# A nanobody against a gamma-butyrobetaine hylroxylase-like domain

The surface this nanobody covers is built mostly from strands, where backbone groups lie among hydrophobic side chains, with charged residues to one side. It belongs to a gamma-butyrobetaine hydroxylase-like N-terminal domain-containing protein.

Target sequence: MSIGNPQPTSLNARTQSRVLEVAFDDGKEFSLPFELLRVSSPSAEVRGHGPGQETLQTGKRDVGIVGIEPVGNYAIKPIFSDQHSSGIFTWDYLYWLGENQAQVWQEYLEKLQAAGFAGETGRDAPMPVKGGGSCGTKH

Starting nanobody: QLQLVESGGGLVQAGGSLRLSCTASGSTSRMGWFRQGPGKEREFVASIIWSFIITYYVDSVKGRFTISRDNAKNTLYLQMNSLKSEDTAVYYCAAADSYRLDDWDHWGKGTRVTVSS

Folding the sequences together gives this model.
């Protein structure tokens, strides 16, 4: 039984399938969709500078990872195809995403609905212009 | 200029294994393998970030090919298992100074792999 922070033993970015496969030294293996990583990025662009400042990410259904930069021995910084590259994903965060993937995804879909997107249409909608109101009603 | 020298190509029966090597003359951020089959365009196979365990594979080789490195020898490897006739190609070693997947600055001359049925 592990009592420390699990460390990755491999990462494999499957660019055609758009998933990041991560294996940890406790035997856990996760397959994390690139879109999930992108909309959950722990960056100021997504999370802002404090609680309640998060920016809903839309239009990320087909986002790819076009590079991955190592950050010390504790994290990676993916370079996404929409040029987002400011999220530093620690091993702890990747592990947590792996364990909570279904819940995180469901909460994201609920945020899309609350912002006025029918079903999953916000996954295809462009990012709103800064300074406007909330995204509108279903069209 | 960074020099890349491949070796380990040859003729192998389908279902067999082969290990390619690529020795680099200096340091780089990423190295990888490409291949060009008869009448086909050059295609990406696998790459590795040199300082870490981050690997990339084209889906058609996942589970059959393993990319690895020996830092002391400045050598990149491609272990190819369960080989198929469609793996027949000239395999090229490449290196890049950036972490972007589409940036490849240096290329080897290639090593031929032929998979017979």
């Amino acid at each position: 039984m592990s009592i420390g922070n699990p460390q990755p033993t491999s990462l494999n970015a499957r660019t055609q399938s758009r998933v990041l496969e991560v294996a940890f030294d406790d035997g856990k293996e996760f397959s994390l969709p690139f879109e999930l990583l992108r909309v959950s990025s722990p960056s100021a662009e997504v999370r802002g500078h404090g609680p309640g400042q998060e920016t809903l990410q839309t239009g990320k259904r087909d986002v790819g990872i076009v590079g991955i930069e190592p950050v010390g021995n504790y994290a990676i910084k993916p370079i996404f195809s929409d040029q987002h590259s400011s999220g530093i994903f620690t091993w702890d965060y990747l592990y947590w995403l792996g364990e909570n993937q279904a819940q995180v995804w469901q909460e994201y879909l609920e945020k899309l609905q609350a912002a006025g997107f029918a079903g999953e249409t916000g996954r295809d909608a462009p990012m709103p212009v800064k300074g406007g109101g909330s995204c509108g009603t279903k069209h | 200029q960074l020099q890349l020298v491949e070796s380990g190509g040859g003729l192998v029966q389908a279902g067999g294994s082969l290990r390619l090597s690529c020795t680099a003359s200096g340091s780089t951020s990423r190295m990888g393998w490409f291949r060009q089959g008869p009448g086909k365009e050059r295609e990406f196979v696998a790459s590795i970030i040199w300082s870490f365990i981050i690997t990339y594979y084209v889906d058609s080789v996942k589970g059959r090919f393993t990319i690895s490195r020996d830092n002391a020898k400045n050598t990149l490897y491609l272990q190819m298992n369960s080989l198929k006739s469609e793996d027949t190609a000239v395999y090229y070693c490449a290196a890049a100074d950036s972490y972007r997947l589409d940036d490849w600055d240096h290329w080897g001359k290639g090593t031929r792999v032929t998979v017979s049925s």

All structures and binding outcomes here are computed, not measured. Numbering runs sequentially along each chain, without an antibody scheme.

In the starting model, the binder's CDR2 region lies along target residues T9 to A13, while CDR3 meets target V66 to P70. Each candidate is compared with its parent, the best design so far. Mutations always refer to the binder.

## R100->L

Will R100->L let the binder engage the target more strongly? Yes, the prediction is stronger binding. In CDR3, arginine only grazes target V66, G67 and I79, whereas leucine settles against V66 and I79, probably suiting these nonpolar neighbors better. Binder F52 also gains contact with target G72 and N73. This candidate becomes the parent.

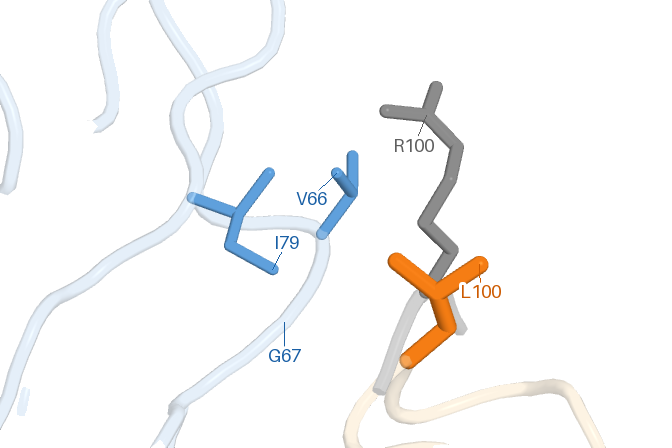
R100->L beside target V66, G67 and I79, with the old side chain gray, the new one orange and target residues blue. Throughout, dashed lines are the polar contacts of just the one model drawn; the description keeps to bonds found in a majority of the models.

## R30->I

Does R30->I retain, exceed or fall short of the parent's binding? It is predicted to fall far short. R30, in CDR1, has no stable contact with the target, yet the candidate cannot be placed reliably. The contacts do not explain this loss.

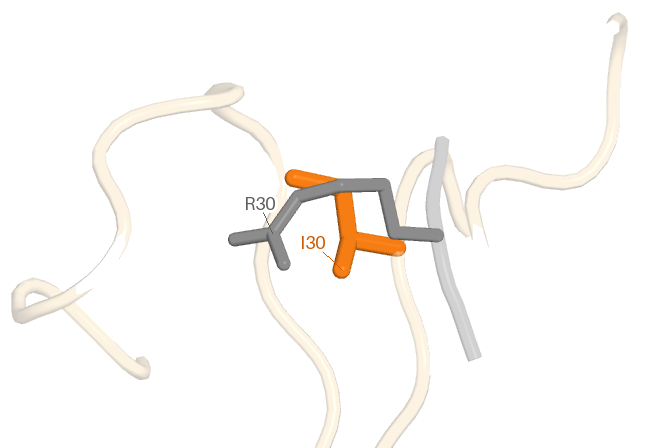
R30->I, with no target residue near enough to draw.

## I49->L

Does I49->L make a better binder? No, a worse one in the model. Both isomers rest on target P70 from CDR2, but binder F52 loses target G72. The different branching may disturb how the loop sits.

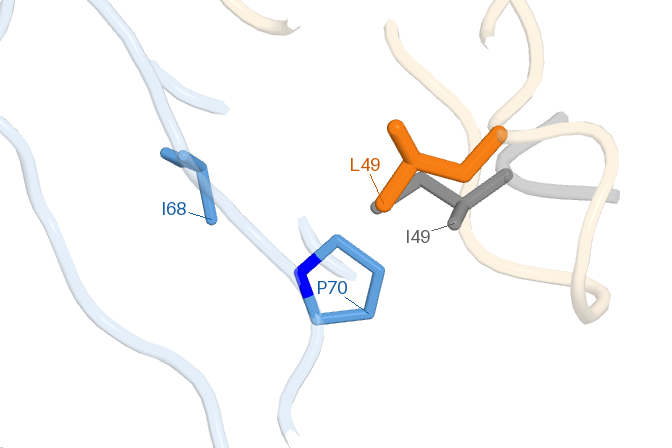
I49->L beside target I68 and P70.

## S51->W

Where does S51->W belong: stronger binder, weaker binder or no change? Weaker, by prediction. The CDR2 serine brushes target P70, while tryptophan finds no lasting partner, and binder F52 loses target G72 and N73. The added bulk probably shifts its neighbor.

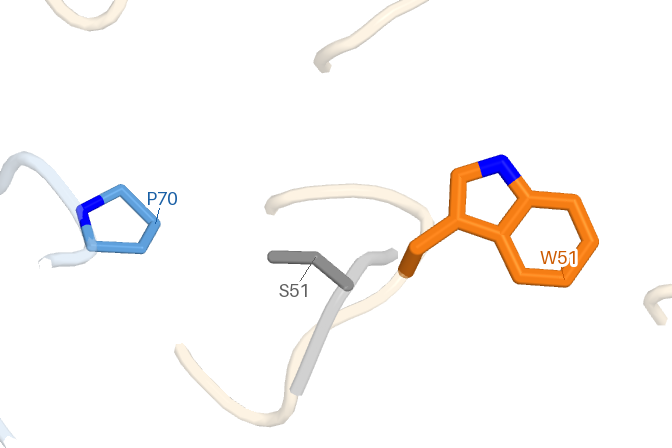
S51->W beside target P70.

## Y56->K + Y99->N

Is Y56->K + Y99->N likely to harm binding? Yes, the computed harm is large. In the parent, Y56, just past CDR2, leans on target I68. Y99, in CDR3, covers target I68, E69 and P70 and forms a backbone hydrogen bond with I68. The candidate has no convincing bound arrangement. Lost aromatic packing is a plausible cause, but neither mutation can be blamed alone.

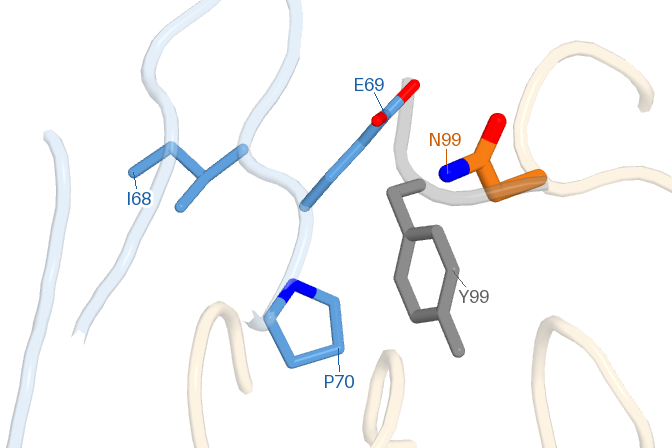
Y99->N beside target I68, E69 and P70.

## I54->L

What is the call on I54->L: keep, cut or indifferent? Cut, as predicted binding worsens. From CDR2, isoleucine reaches both target L11 and the helix residue W91, while leucine holds only L11. Binder F52 also loses target G72 and N73. Shape appears to matter here, even at equal size.

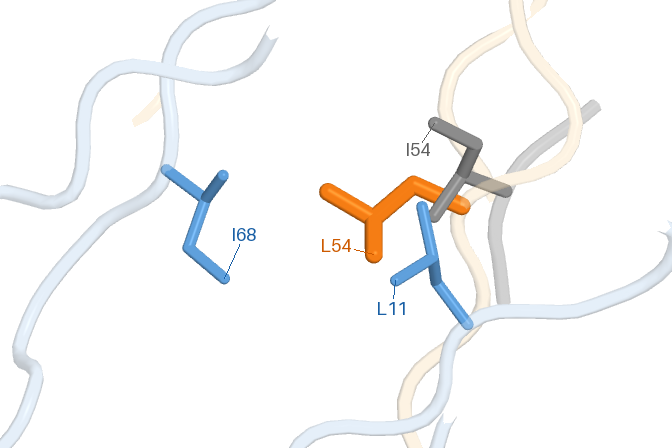
I54->L beside target L11 and I68, with the old binder laid onto the new pose.

## T55->A + Y56->M

Will T55->A + Y56->M strengthen the binder's hold? Yes, a firmer hold is expected. At the end of CDR2, alanine preserves threonine's backbone hydrogen bond to target L11. Methionine keeps tyrosine's contact with target I68 and adds L11, perhaps because its flexible, nonpolar chain fits between them. The credit belongs to the pair, and both mutations join R100->L in the parent.

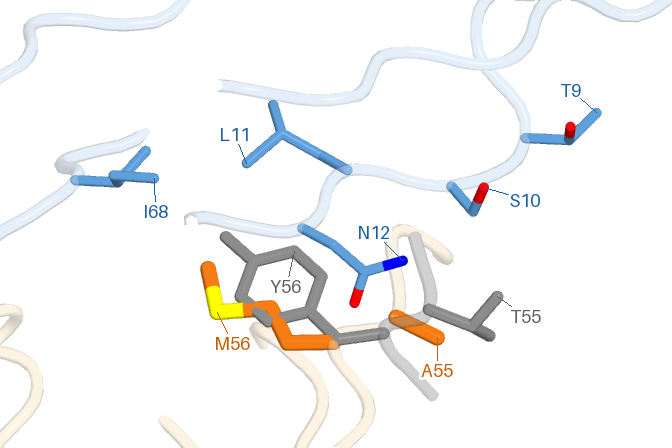
T55->A + Y56->M beside target T9, S10, L11, N12 and I68.

## I54->N

Does I54->N match, surpass or trail the parent? Its modelled binding trails far behind. Isoleucine nestles against target S10, L11 and W91, but with asparagine no dependable pose emerges. A polar amide is probably a poor substitute in this largely hydrophobic spot.

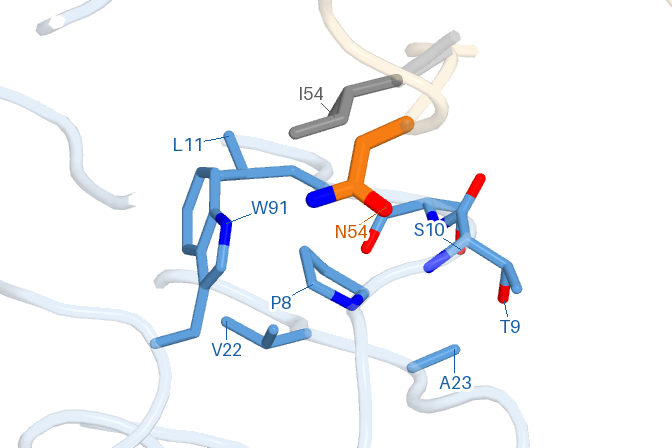
I54->N laid onto the parent's pose, near target residues including P8, S10, L11 and W91.

## Y99->R

Is the binder better with Y99->R? No, it is predicted to be much worse. Tyrosine lies across target I68, E69 and P70, backbone-bonded to I68, whereas the arginine candidate has no trustworthy placement. Although arginine could in principle pair with target E69, the ring's packing seems more valuable.

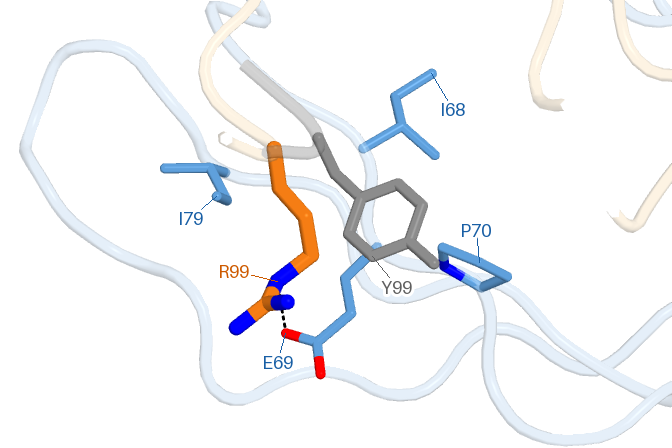
Y99->R beside target I68, E69, P70 and I79.

## I49->P

Should I49->P be filed under stronger, weaker or unchanged? The computation says weaker. In this parent, isoleucine contacts target I68 and P70, while proline merely skims P70. Together with the leucine result, this suggests a preference for isoleucine's shape.

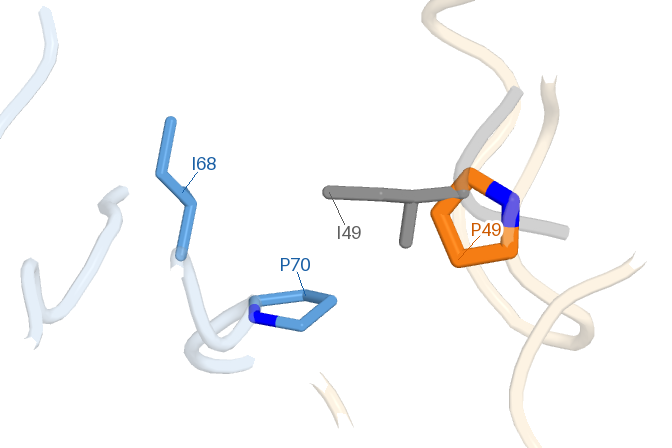
I49->P beside target I68 and P70.

## M56->N

Is M56->N likely to hurt binding? Yes, a severe loss is predicted. Methionine sits against target L11 and I68, and the asparagine candidate yields no reliable complex. Since both tyrosine and methionine are accommodated here, the position probably needs a sizable nonpolar surface.

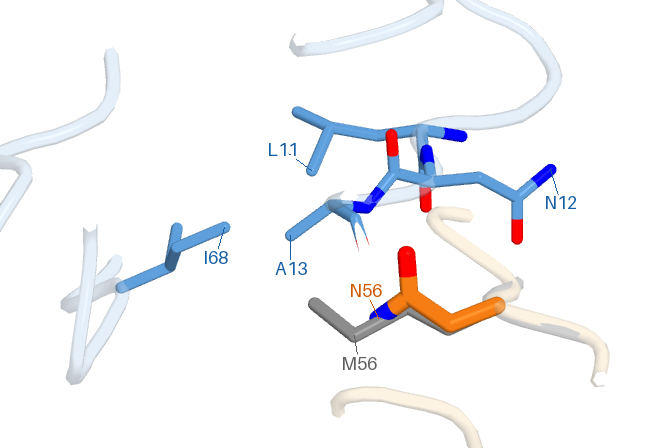
M56->N laid onto the parent's pose, beside target L11, N12, A13 and I68.

## F52->G

Is F52->G one to keep, cut or shrug at? Cut, since modelled binding declines. The CDR2 phenylalanine touches target P70 and W91, while glycine holds nothing steadily and the pose shifts. Binder I53 gains target P8 and a backbone bond to L11, and binder I54 trades target S10 and W91 for I68. Binder D59 loses its salt bridge to target R14. The ring may help set the binder's orientation.

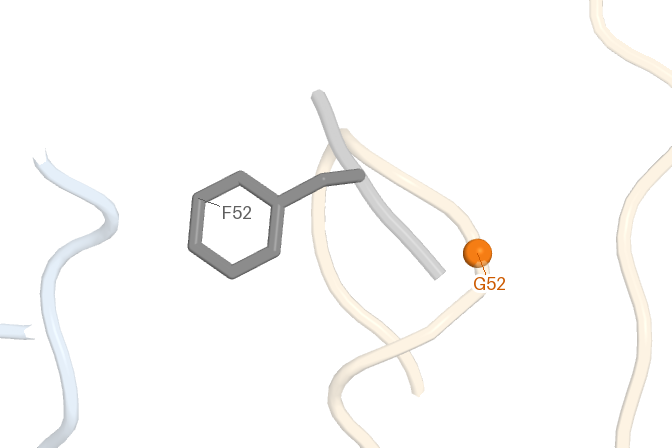
F52->G, with the old binder laid onto the new pose and no target residue close enough to draw.

## A55->R + L101->E

Will A55->R + L101->E make the binder grip more tightly? No, far less tightly in the prediction. The parent's A55 bonds to the backbone of target L11. Its L101, in CDR3, does the same with target V66 while resting against V66 and G67. No credible pose remains after the change. Charges may be hard to accommodate at these close contacts, though the two effects cannot be separated.

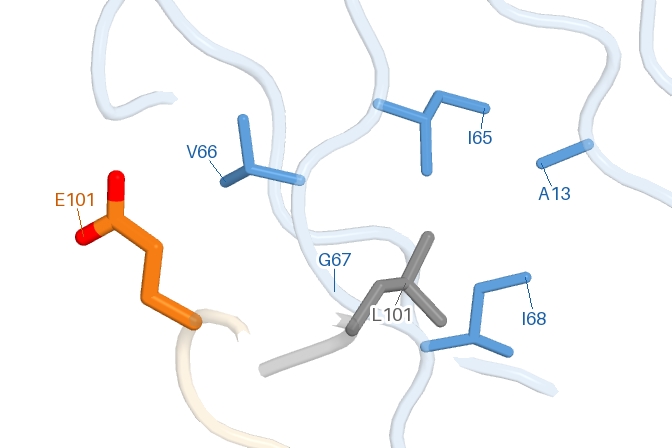
L101->E laid onto the parent's pose, beside target A13, I65, V66, G67 and I68.

## L101->V

Does L101->V retain, exceed or fall short of the parent's binding? It falls short by a wide computed margin. Valine keeps the backbone bond and packing with target V66 but loses G67. Binder Y99 also loses its backbone bond to target I68, and binder I54 parts from target S10 and W91. Leucine's longer reach may help seat the whole interface.

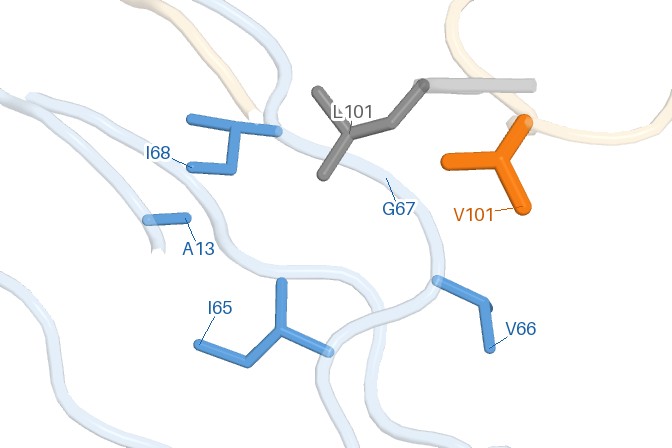
L101->V beside target A13, I65, V66, G67 and I68.

## I53->G

Does I53->G improve the binder? Yes, the predicted improvement is large. This CDR2 isoleucine hardly reaches target T9, and glycine makes no stable contact, so the gains lie elsewhere. Binder F52 meets target I76, binder A55 adds a backbone bond with target T9, and binder Y57 adds a hydrogen bond from its backbone to target R14. Glycine's flexibility may let the loop settle along the target strand. The mutation is kept.

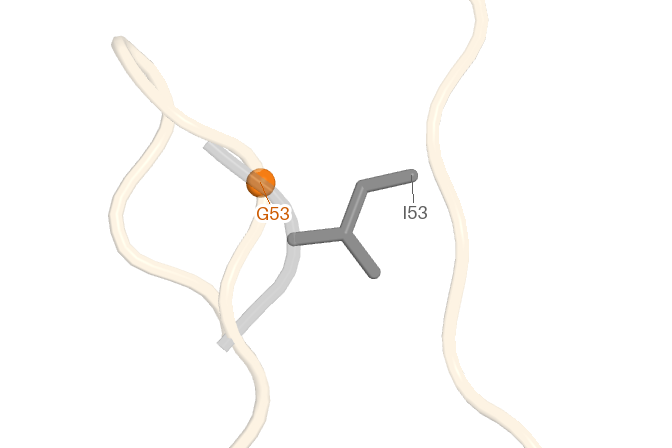
I53->G, with no target residue near enough to draw.

## What this target wants

The best design carries R100->L + T55->A + Y56->M + I53->G. Its interface is modelled with confidence, and it is predicted to bind far better than the start.

Final sequence: QLQLVESGGGLVQAGGSLRLSCTASGSTSRMGWFRQGPGKEREFVASIIWSFGIAMYVDSVKGRFTISRDNAKNTLYLQMNSLKSEDTAVYYCAAADSYLLDDWDHWGKGTRVTVSS

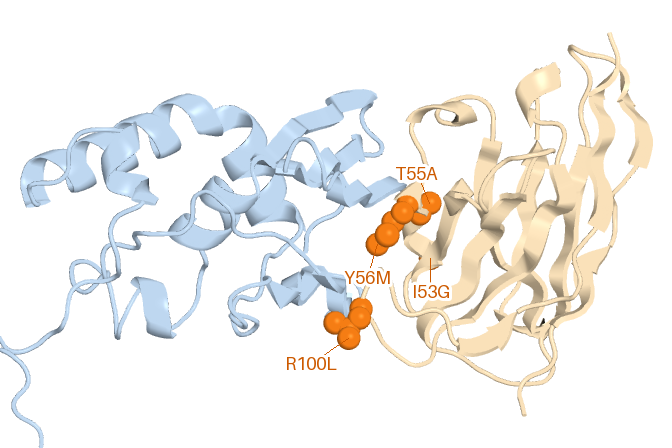
The final complex, with the target pale blue, the binder pale orange and side chains that differ from the start as orange spheres.

The predictions favor backbone pairing along the target's strands: binder A55 with target T9 and L11, binder Y99 with target I68, and binder L101 with target V66. To one side, binder D59 forms a salt bridge with target R14, and binder K62 with target E21 and E29, although no candidate tests these positions.

Around the backbone bonds, the predictions favor hydrophobic side chains of particular shapes. The binder does best with isoleucine at 49 and 54, aromatic rings at 52 and 99, and leucine at 100 and 101. Methionine at 56 is favored together with alanine at 55, as is glycine at 53, where it seems to help its neighbors engage.

They argue against putting polar or charged residues at binder positions 54, 56 and 99, adding bulk at 51, removing the ring at 52 or shortening 101. Even swaps among isoleucine, leucine and valine can cost predicted binding, as can replacing a residue like binder R30 that has no steady target contact.